User: The target is a bacterial Panacea domain-containing protein.

Target sequence: MTSIFDVAAYVLDKLGVMTTMKLEKLCYYSQAWSLVWDERRLFPERFEAWANGPVCPDLYHAHKGMFKITRGDIHGDPSNIDEDGTSTIRCPKR

Starting minibinder: MLKKILEDKDGQDIFMLLAIPLPEGKELTLEEAIKTAKENGFEFSEESIKLQLKLVNKHRDKFDKENVDDPEVMKRHAKINKEAGEEYEELKKQ

Predicted starting complex, target first:
Amino acid sequence: MTSIFDVAAYVLDKLGVMTTMKLEKLCYYSQAWSLVWDERRLFPERFEAWANGPVCPDLYHAHKGMFKITRGDIHGDPSNIDEDGTSTIRCPKR
Amino acid sequence: MLKKILEDKDGQDIFMLLAIPLPEGKELTLEEAIKTAKENGFEFSEESIKLQLKLVNKHRDKFDKENVDDPEVMKRHAKINKEAGEEYEELKKQ
Repeated sequence: MTSIFDVAAYVLDKLGVMTTMKLEKLCYYSQAWSLVWDERRLFPERFEAWANGPVCPDLYHAHKGMFKITRGDIHGDPSNIDEDGTSTIRCPKR
Repeated sequence: MLKKILEDKDGQDIFMLLAIPLPEGKELTLEEAIKTAKENGFEFSEESIKLQLKLVNKHRDKFDKENVDDPEVMKRHAKINKEAGEEYEELKKQ
């Protein structure tokens, strides 16, 4: 099973620098779409309702105090995304 | 799947581009949305931002800001985001 940090690394590799809010949102919707398509979570970390929207506390600690974030600011292995579900999810049902 | 989410901008652009922190109990004004888009590196026209605000306001009551990690809530949020993105793309064709 992948972690939210693997997802965040993948997102930052593809899109480059972004606000920390955008990163949290993209990770949130990645999990949401895994639930839509496969009825399962992509990663085990959970989101909480904060004043400015859903936030994963584990991911927040990696960007705490930052307005913008880039790939070098976090750890994660984006190659885990293809191994744990992305490619198998897409094949037979499309 | 995650690759598809990052490449498929239908619903994501609406909420990603206006998914900047909302003050508690306040609606996002056009001026605030324009400032926030520029600060996050988005180069949307004022007319595009007006359309995005209209769609966010149309759909905002469907969002559950408290139960953000509930699987049914997350699925609902993803589907609303896609619907709003499709509406945005249709309105842009005018």

All structures and binding outcomes here are predictions, with no measured affinities behind them.

Predict what the binder mutations P21->N + K75->I do to target engagement.

Advisor: Probably no change. Loop position 21 loosens its hold on target N52. In the binder's fifth helix, I75 still lies against target L35 and V36 but cannot form lysine's salt bridge with E39, which seems dispensable here. The starting design stays.

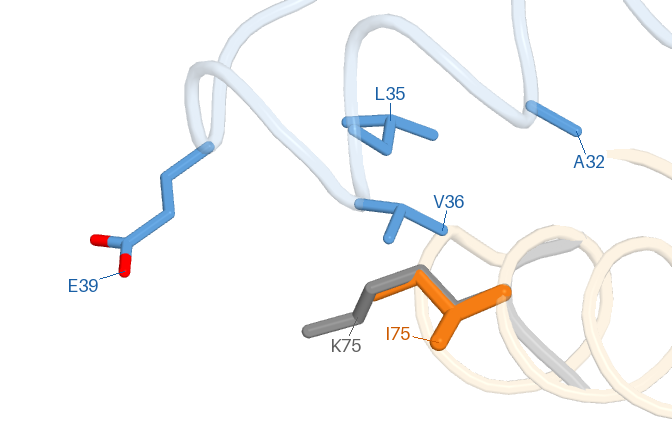
K75->I beside target L35, V36 and E39, with the old side chain gray, the new one orange and the target blue. Only one of the repeated predictions is pictured each time, with dashes for its possible hydrogen bonds; a bond that most other predictions lack is treated as absent in the text.

User: True or false: K3->H + V68->I should bind about as well as the start.

Advisor: True, about equally well in the prediction, so neither is kept. Loop residue I68 preserves valine's backbone hydrogen bond to target Y28 and its contacts with F47, E48, A49 and P54, so the extra carbon seems to fit. H3 gives up a faint touch on target Y10, and the binder shifts.

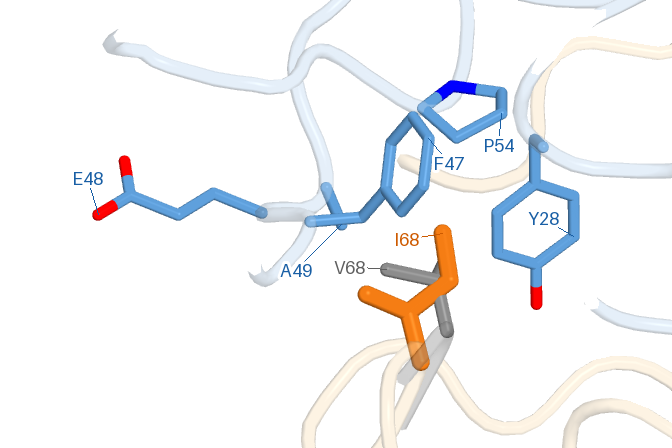
V68->I among target Y28, F47, E48, A49 and P54.

User: Sort K75->R + K82->R: stronger binder, weaker binder or no change?

Advisor: No change is predicted, and the start stands. R75 trades the salt bridge with target E39 for a hydrogen bond to the L35 backbone. Further along that helix, R82 rests on target W33 as lysine did; both long, positive side chains can suit an aromatic face.

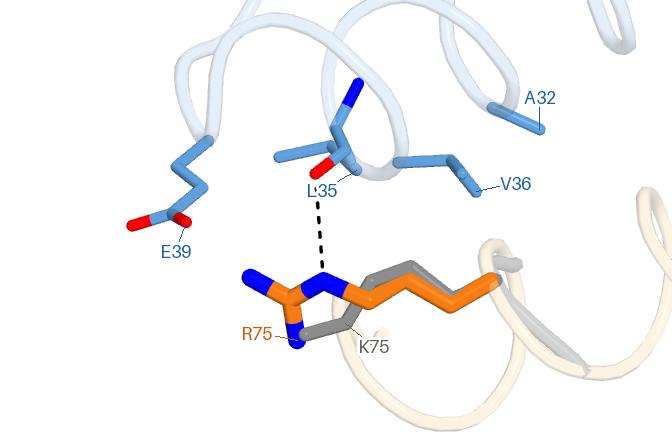
K75->R near target L35, V36 and E39.

User: Can I order M16->F + M74->Q without expecting to lose binding?

Advisor: Yes, binding is predicted to improve, making this the best design so far. In the second helix, F16 keeps methionine's contacts with target K22 and K25 and adds M21, while neighboring F15 reaches target Y28. Q74, in the fifth helix, retains target Y28, A32 and L35 but loses Q31. The broad ring plausibly covers the lysines' hydrocarbon stems better, though neither mutation is tested alone.

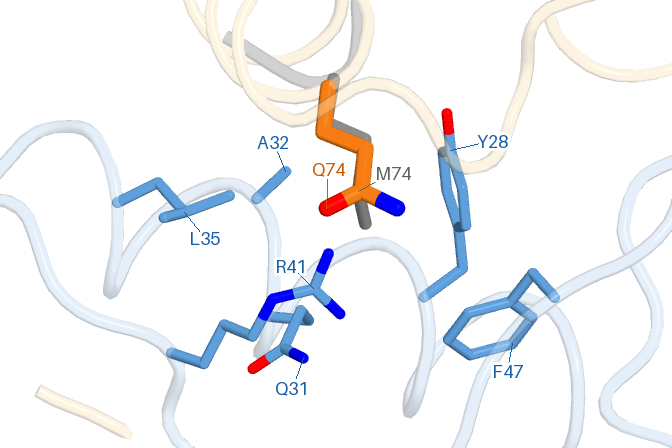
M74->Q beside target Y28, Q31, A32 and L35.

User: How would I5->K + Q74->M affect engagement?

Advisor: Probably weaker engagement, so both are dropped. M74 regains target Q31, but position 5, in the first helix, leaves target Y29 and W33 and brings a positive charge close to R90. The binder shifts, and its M1 loses target W33 and S34. Lost hydrophobic contact and charge repulsion are the likely causes.

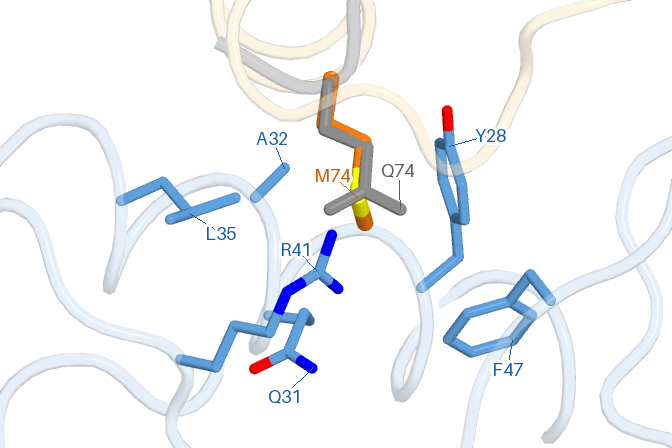
Q74->M beside target Y28, Q31, A32 and L35.

User: Claim: G41->A + D69->K should roughly match the best design so far.

Advisor: True, predicted binding is about equal, and neither is adopted. A41, like glycine, only grazes target K22. The loop's charge reversal at 69 removes a salt bridge with target R46 and a hydrogen bond to the F47 backbone. A new backbone hydrogen bond between binder L2 and target D84 may compensate.

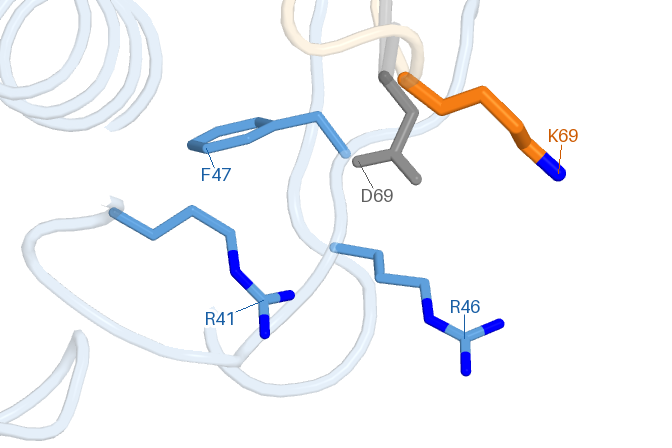
D69->K near target R41, R46 and F47.

User: Which bin for M1->Q + G11->K: stronger, weaker or unchanged?

Advisor: A weaker binder is predicted, so both go. The binder's terminal methionine lay against target W33, S34, W37 and R90; polar glutamine keeps only W37. K11, in the second helix, loses glycine's light touch on target Y29. Poorer cover of the tryptophans may explain the drop.

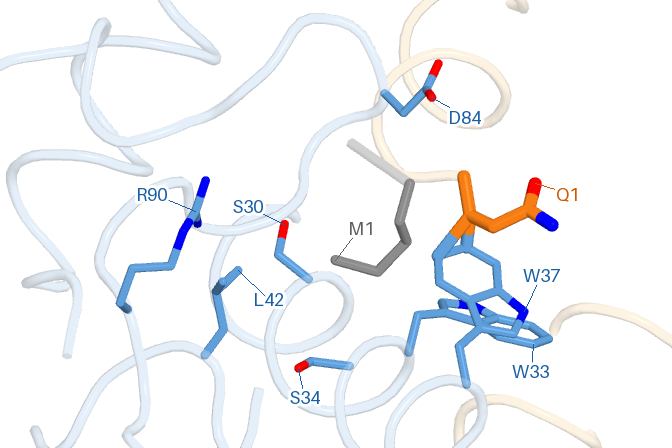
M1->Q near target W33, S34, W37 and R90.

User: Is V73->I + K75->R safe to order?

Advisor: No, predicted binding drops, and the pair is discarded. I73, in the fifth helix, loses valine's slight contact with target Y28. R75 again forfeits the salt bridge to target E39, now without the backbone hydrogen bond. Arginine was tolerated earlier, so I73 or the changed background may be responsible.

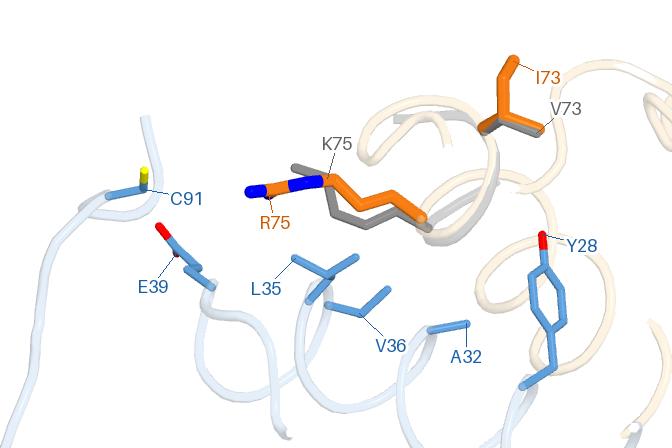
V73->I + K75->R near target Y28, L35, V36 and E39.

User: What is the likely effect of G11->R + V73->S?

Advisor: Probably weaker engagement, so neither carries forward. R11 merely brushes target Y29, S73 loses touch with target Y28, and binder L2 leaves target L42. These small contact changes do not clearly explain the result.

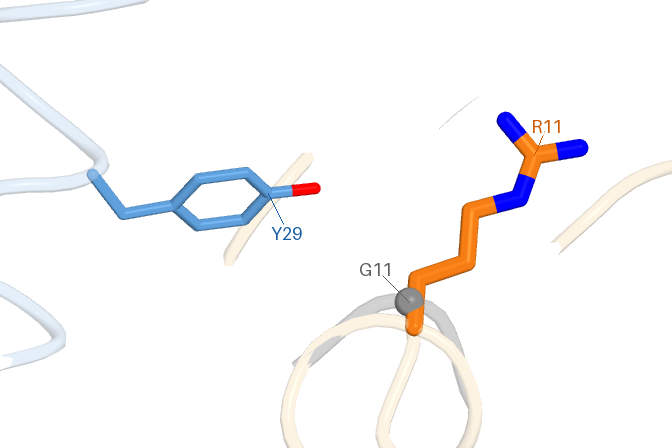
G11->R beside target Y29.

User: M1->E + Q74->L should bind about like the best design so far. True or false?

Advisor: False; predicted binding is far worse, and both are rejected. L74 reaches the same target residues methionine did, but E1 has no lasting contact. Binder I5 and F15 also lose target Y29 and Y28, respectively. A charged terminal side chain probably suits the tryptophan patch poorly, although leucine may share the blame.

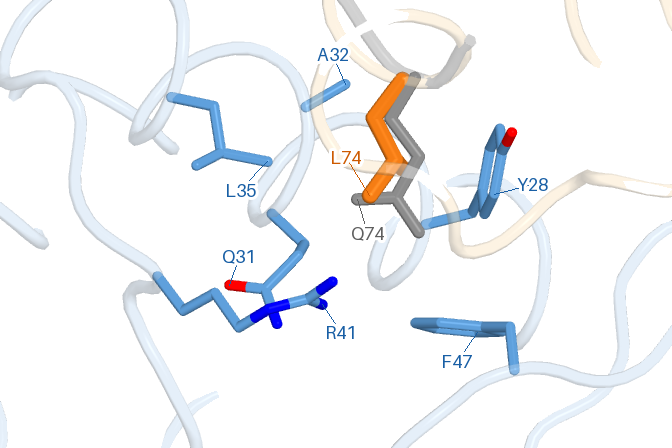
Q74->L beside target Y28, Q31, A32 and L35.

User: Is I5->L + K9->D stronger, weaker or unchanged?

Advisor: Weaker, by prediction, so it is set aside. Position 9, in the second helix, makes no lasting target contact with either charge. L5 meets target S30 instead of Y29 and W33, and binder F16 loses target M21. Since leucine is as hydrophobic as isoleucine, shape may matter at position 5.

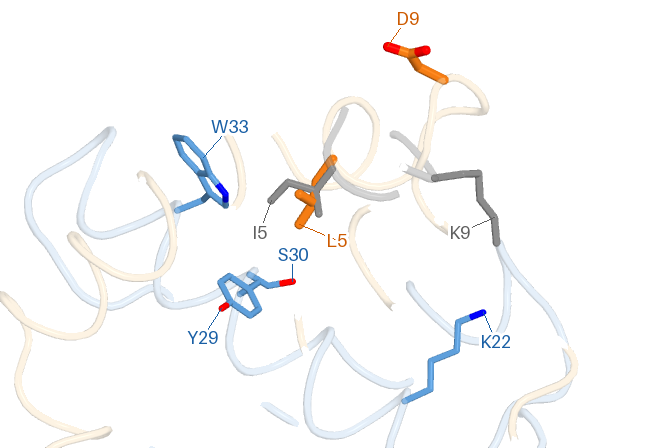
I5->L + K9->D with target K22, Y29, S30 and W33.

User: Could I order M1->Y + F16->K and expect binding to hold?

Advisor: No, a large drop is predicted, and neither stays. Y1 only skims target W37, D38 and T86. K16 loses target M21, K22 and K25, and the binder shifts. Those lysines would plausibly repel another lysine, though both mutations sacrifice contacts.

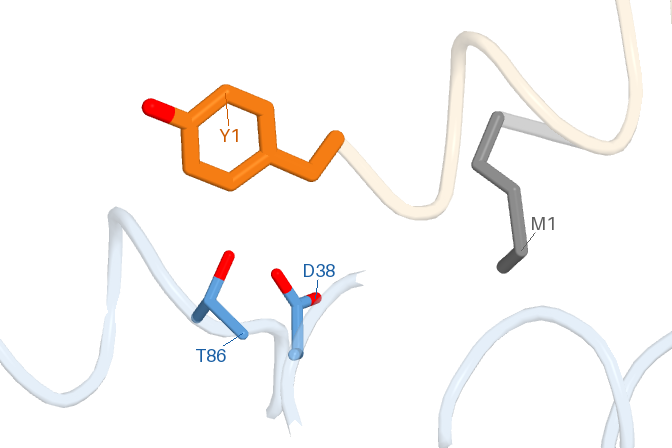
M1->Y near target D38 and T86, with the old binder overlaid on the new pose.

User: Predict the consequence of D13->M + Q74->M.

Advisor: Probably stronger engagement, and this becomes the best design so far. M74 recovers target Q31 alongside Y28, A32 and L35, a largely hydrophobic site that should suit methionine. Binder F42 regains target K22. Position 13, in the second helix, has no lasting target contact before or after, so any contribution is probably indirect. The result also suggests that I5->K caused the earlier loss when paired with Q74->M.

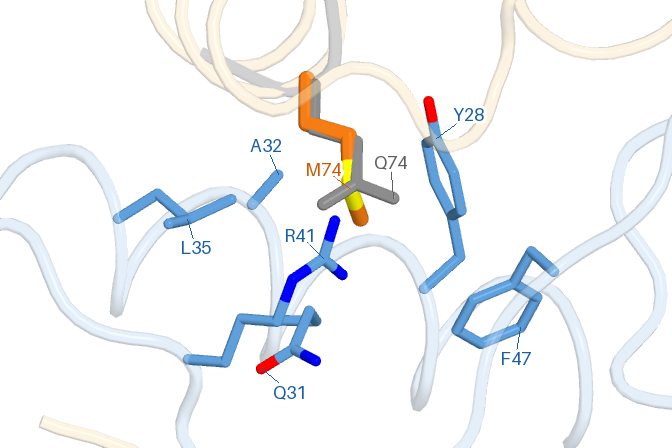
Q74->M among target Y28, Q31, A32 and L35.

User: Claim: L2->N + K65->N should leave binding about where it is.

Advisor: False; it is predicted to bind better and is now the best design so far. L2 had contacted target V7, Y10, S30 and I81, whereas N2 only grazes W33 and W37. Binder M1 leaves those tryptophans for target V7, Y10 and L42, largely taking leucine's place. Loop position 65 just brushes target A49 either way. Methionine may fit the vacated hydrophobic site better, but the pair cannot be separated.

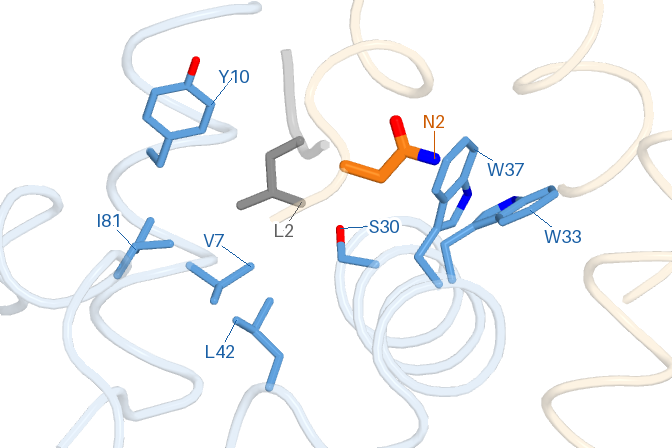
L2->N near target V7, Y10, W33, W37 and I81.

User: Where does E66->F + K82->R fall: stronger, weaker or unchanged?

Advisor: Unchanged in the prediction, so neither is added. Loop residue F66 skims target A49 just as glutamate did, finding little for its ring to cover. R82 again preserves the contact with target W33.

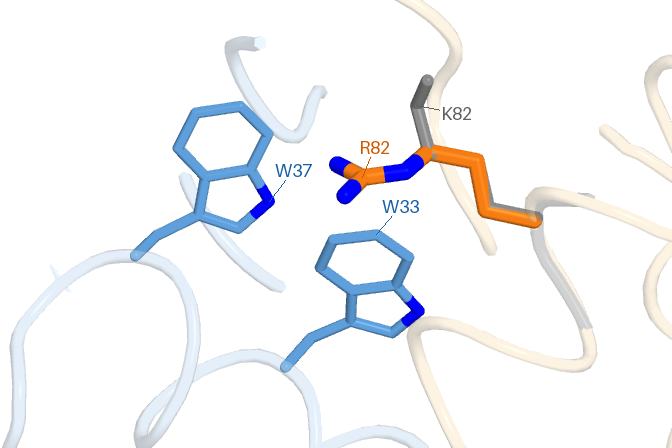
K82->R beside target W33 and W37.

User: Can I order P21->N + M74->I without worrying about binding?

Advisor: No, predicted binding falls sharply, and both are dropped. N21 keeps target N52 but loses A51 and G53, while I74 loses target Q31. The binder shifts, and its M1 leaves target L42 and I81. P21->N was tolerated in an earlier candidate, so I suspect isoleucine, whose short, branched side chain may fit poorly where flexible methionine sat.

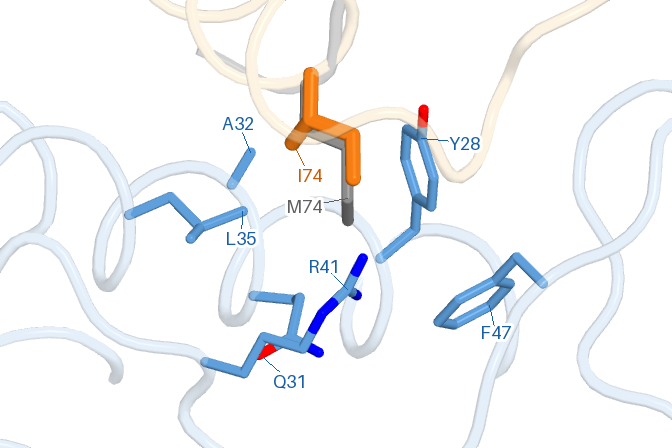
M74->I beside target Y28, Q31, A32 and L35.

User: What should L6->F + N81->F do to engagement?

Advisor: Probably weaken it, so neither is retained. In the first helix, F6 keeps target Y10 and V11 but loses K14. In the fifth, F81 still touches target Y29 but cannot make asparagine's hydrogen bond to it. Either loss could matter, and the added bulk reaches no new target residue.

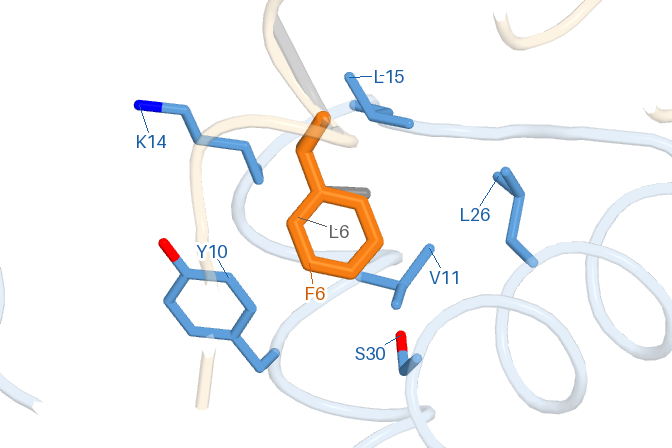
L6->F near target Y10, V11 and K14.

User: True or false: E7->H + F15->I should bind about as well as the best design so far.

Advisor: False; it is predicted to bind far worse and is discarded. H7, in the first helix, gains only a faint touch on target P92. I15 loses phenylalanine's contacts with target Y28 and Y29. The binder shifts, and its M1 leaves target V7, Y10 and L42. The ring at 15 may anchor the second helix against those tyrosines.

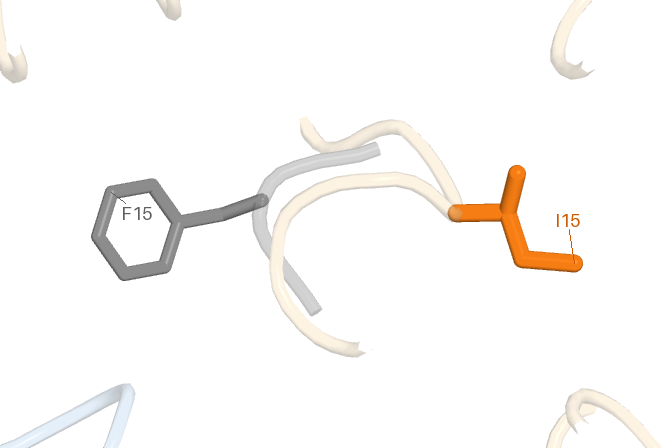
F15->I with the old binder overlaid on the new pose and no target residue near enough to draw.

User: Which design comes out best, and what does this target want?

Advisor: The best carries L2->N + D13->M + M16->F + K65->N, with position 74 back to methionine. It is predicted to bind far better than the start, with a confidently modelled interface.

Final sequence: MNKKILEDKDGQMIFFLLAIPLPEGKELTLEEAIKTAKENGFEFSEESIKLQLKLVNKHRDKFDNENVDDPEVMKRHAKINKEAGEEYEELKKQ

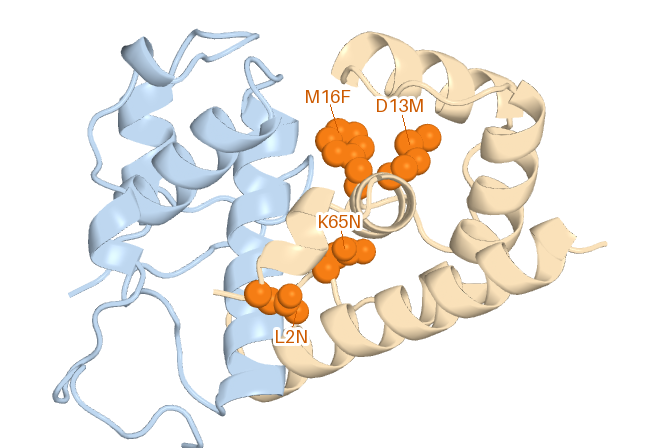
The final complex, with the target pale blue, the binder pale orange and side chains that differ from the start as orange spheres.

Mutations came in pairs, so preferences at single positions are inferences. The predictions favor hydrophobic side chains near the binder's N terminus: M1 against target V7, Y10, L42 and I81, I5 against Y29 and W33, and L6 against Y10, V11 and K14. They favor aromatic rings in the second helix, with F15 on target Y28 and Y29, and F16 on M21, K22 and K25. In the fifth helix, they favor flexible M74 against target Y28, Q31, A32 and L35, and polar N81 hydrogen bonding to Y29.

Binder position 68 accepts valine or isoleucine beside target F47, and 82 accepts lysine or arginine on target W33. The salt bridges from binder D69 and K75 appear more negotiable.

The predictions argue against glutamine, glutamate or tyrosine at binder position 1, at least alongside L2, and against lysine at 5 or 16, where the target presents positive charges. Hydrophobicity alone does not seem enough: candidates with leucine at 5, isoleucine at 15, or either at 74 all have weaker predicted binding.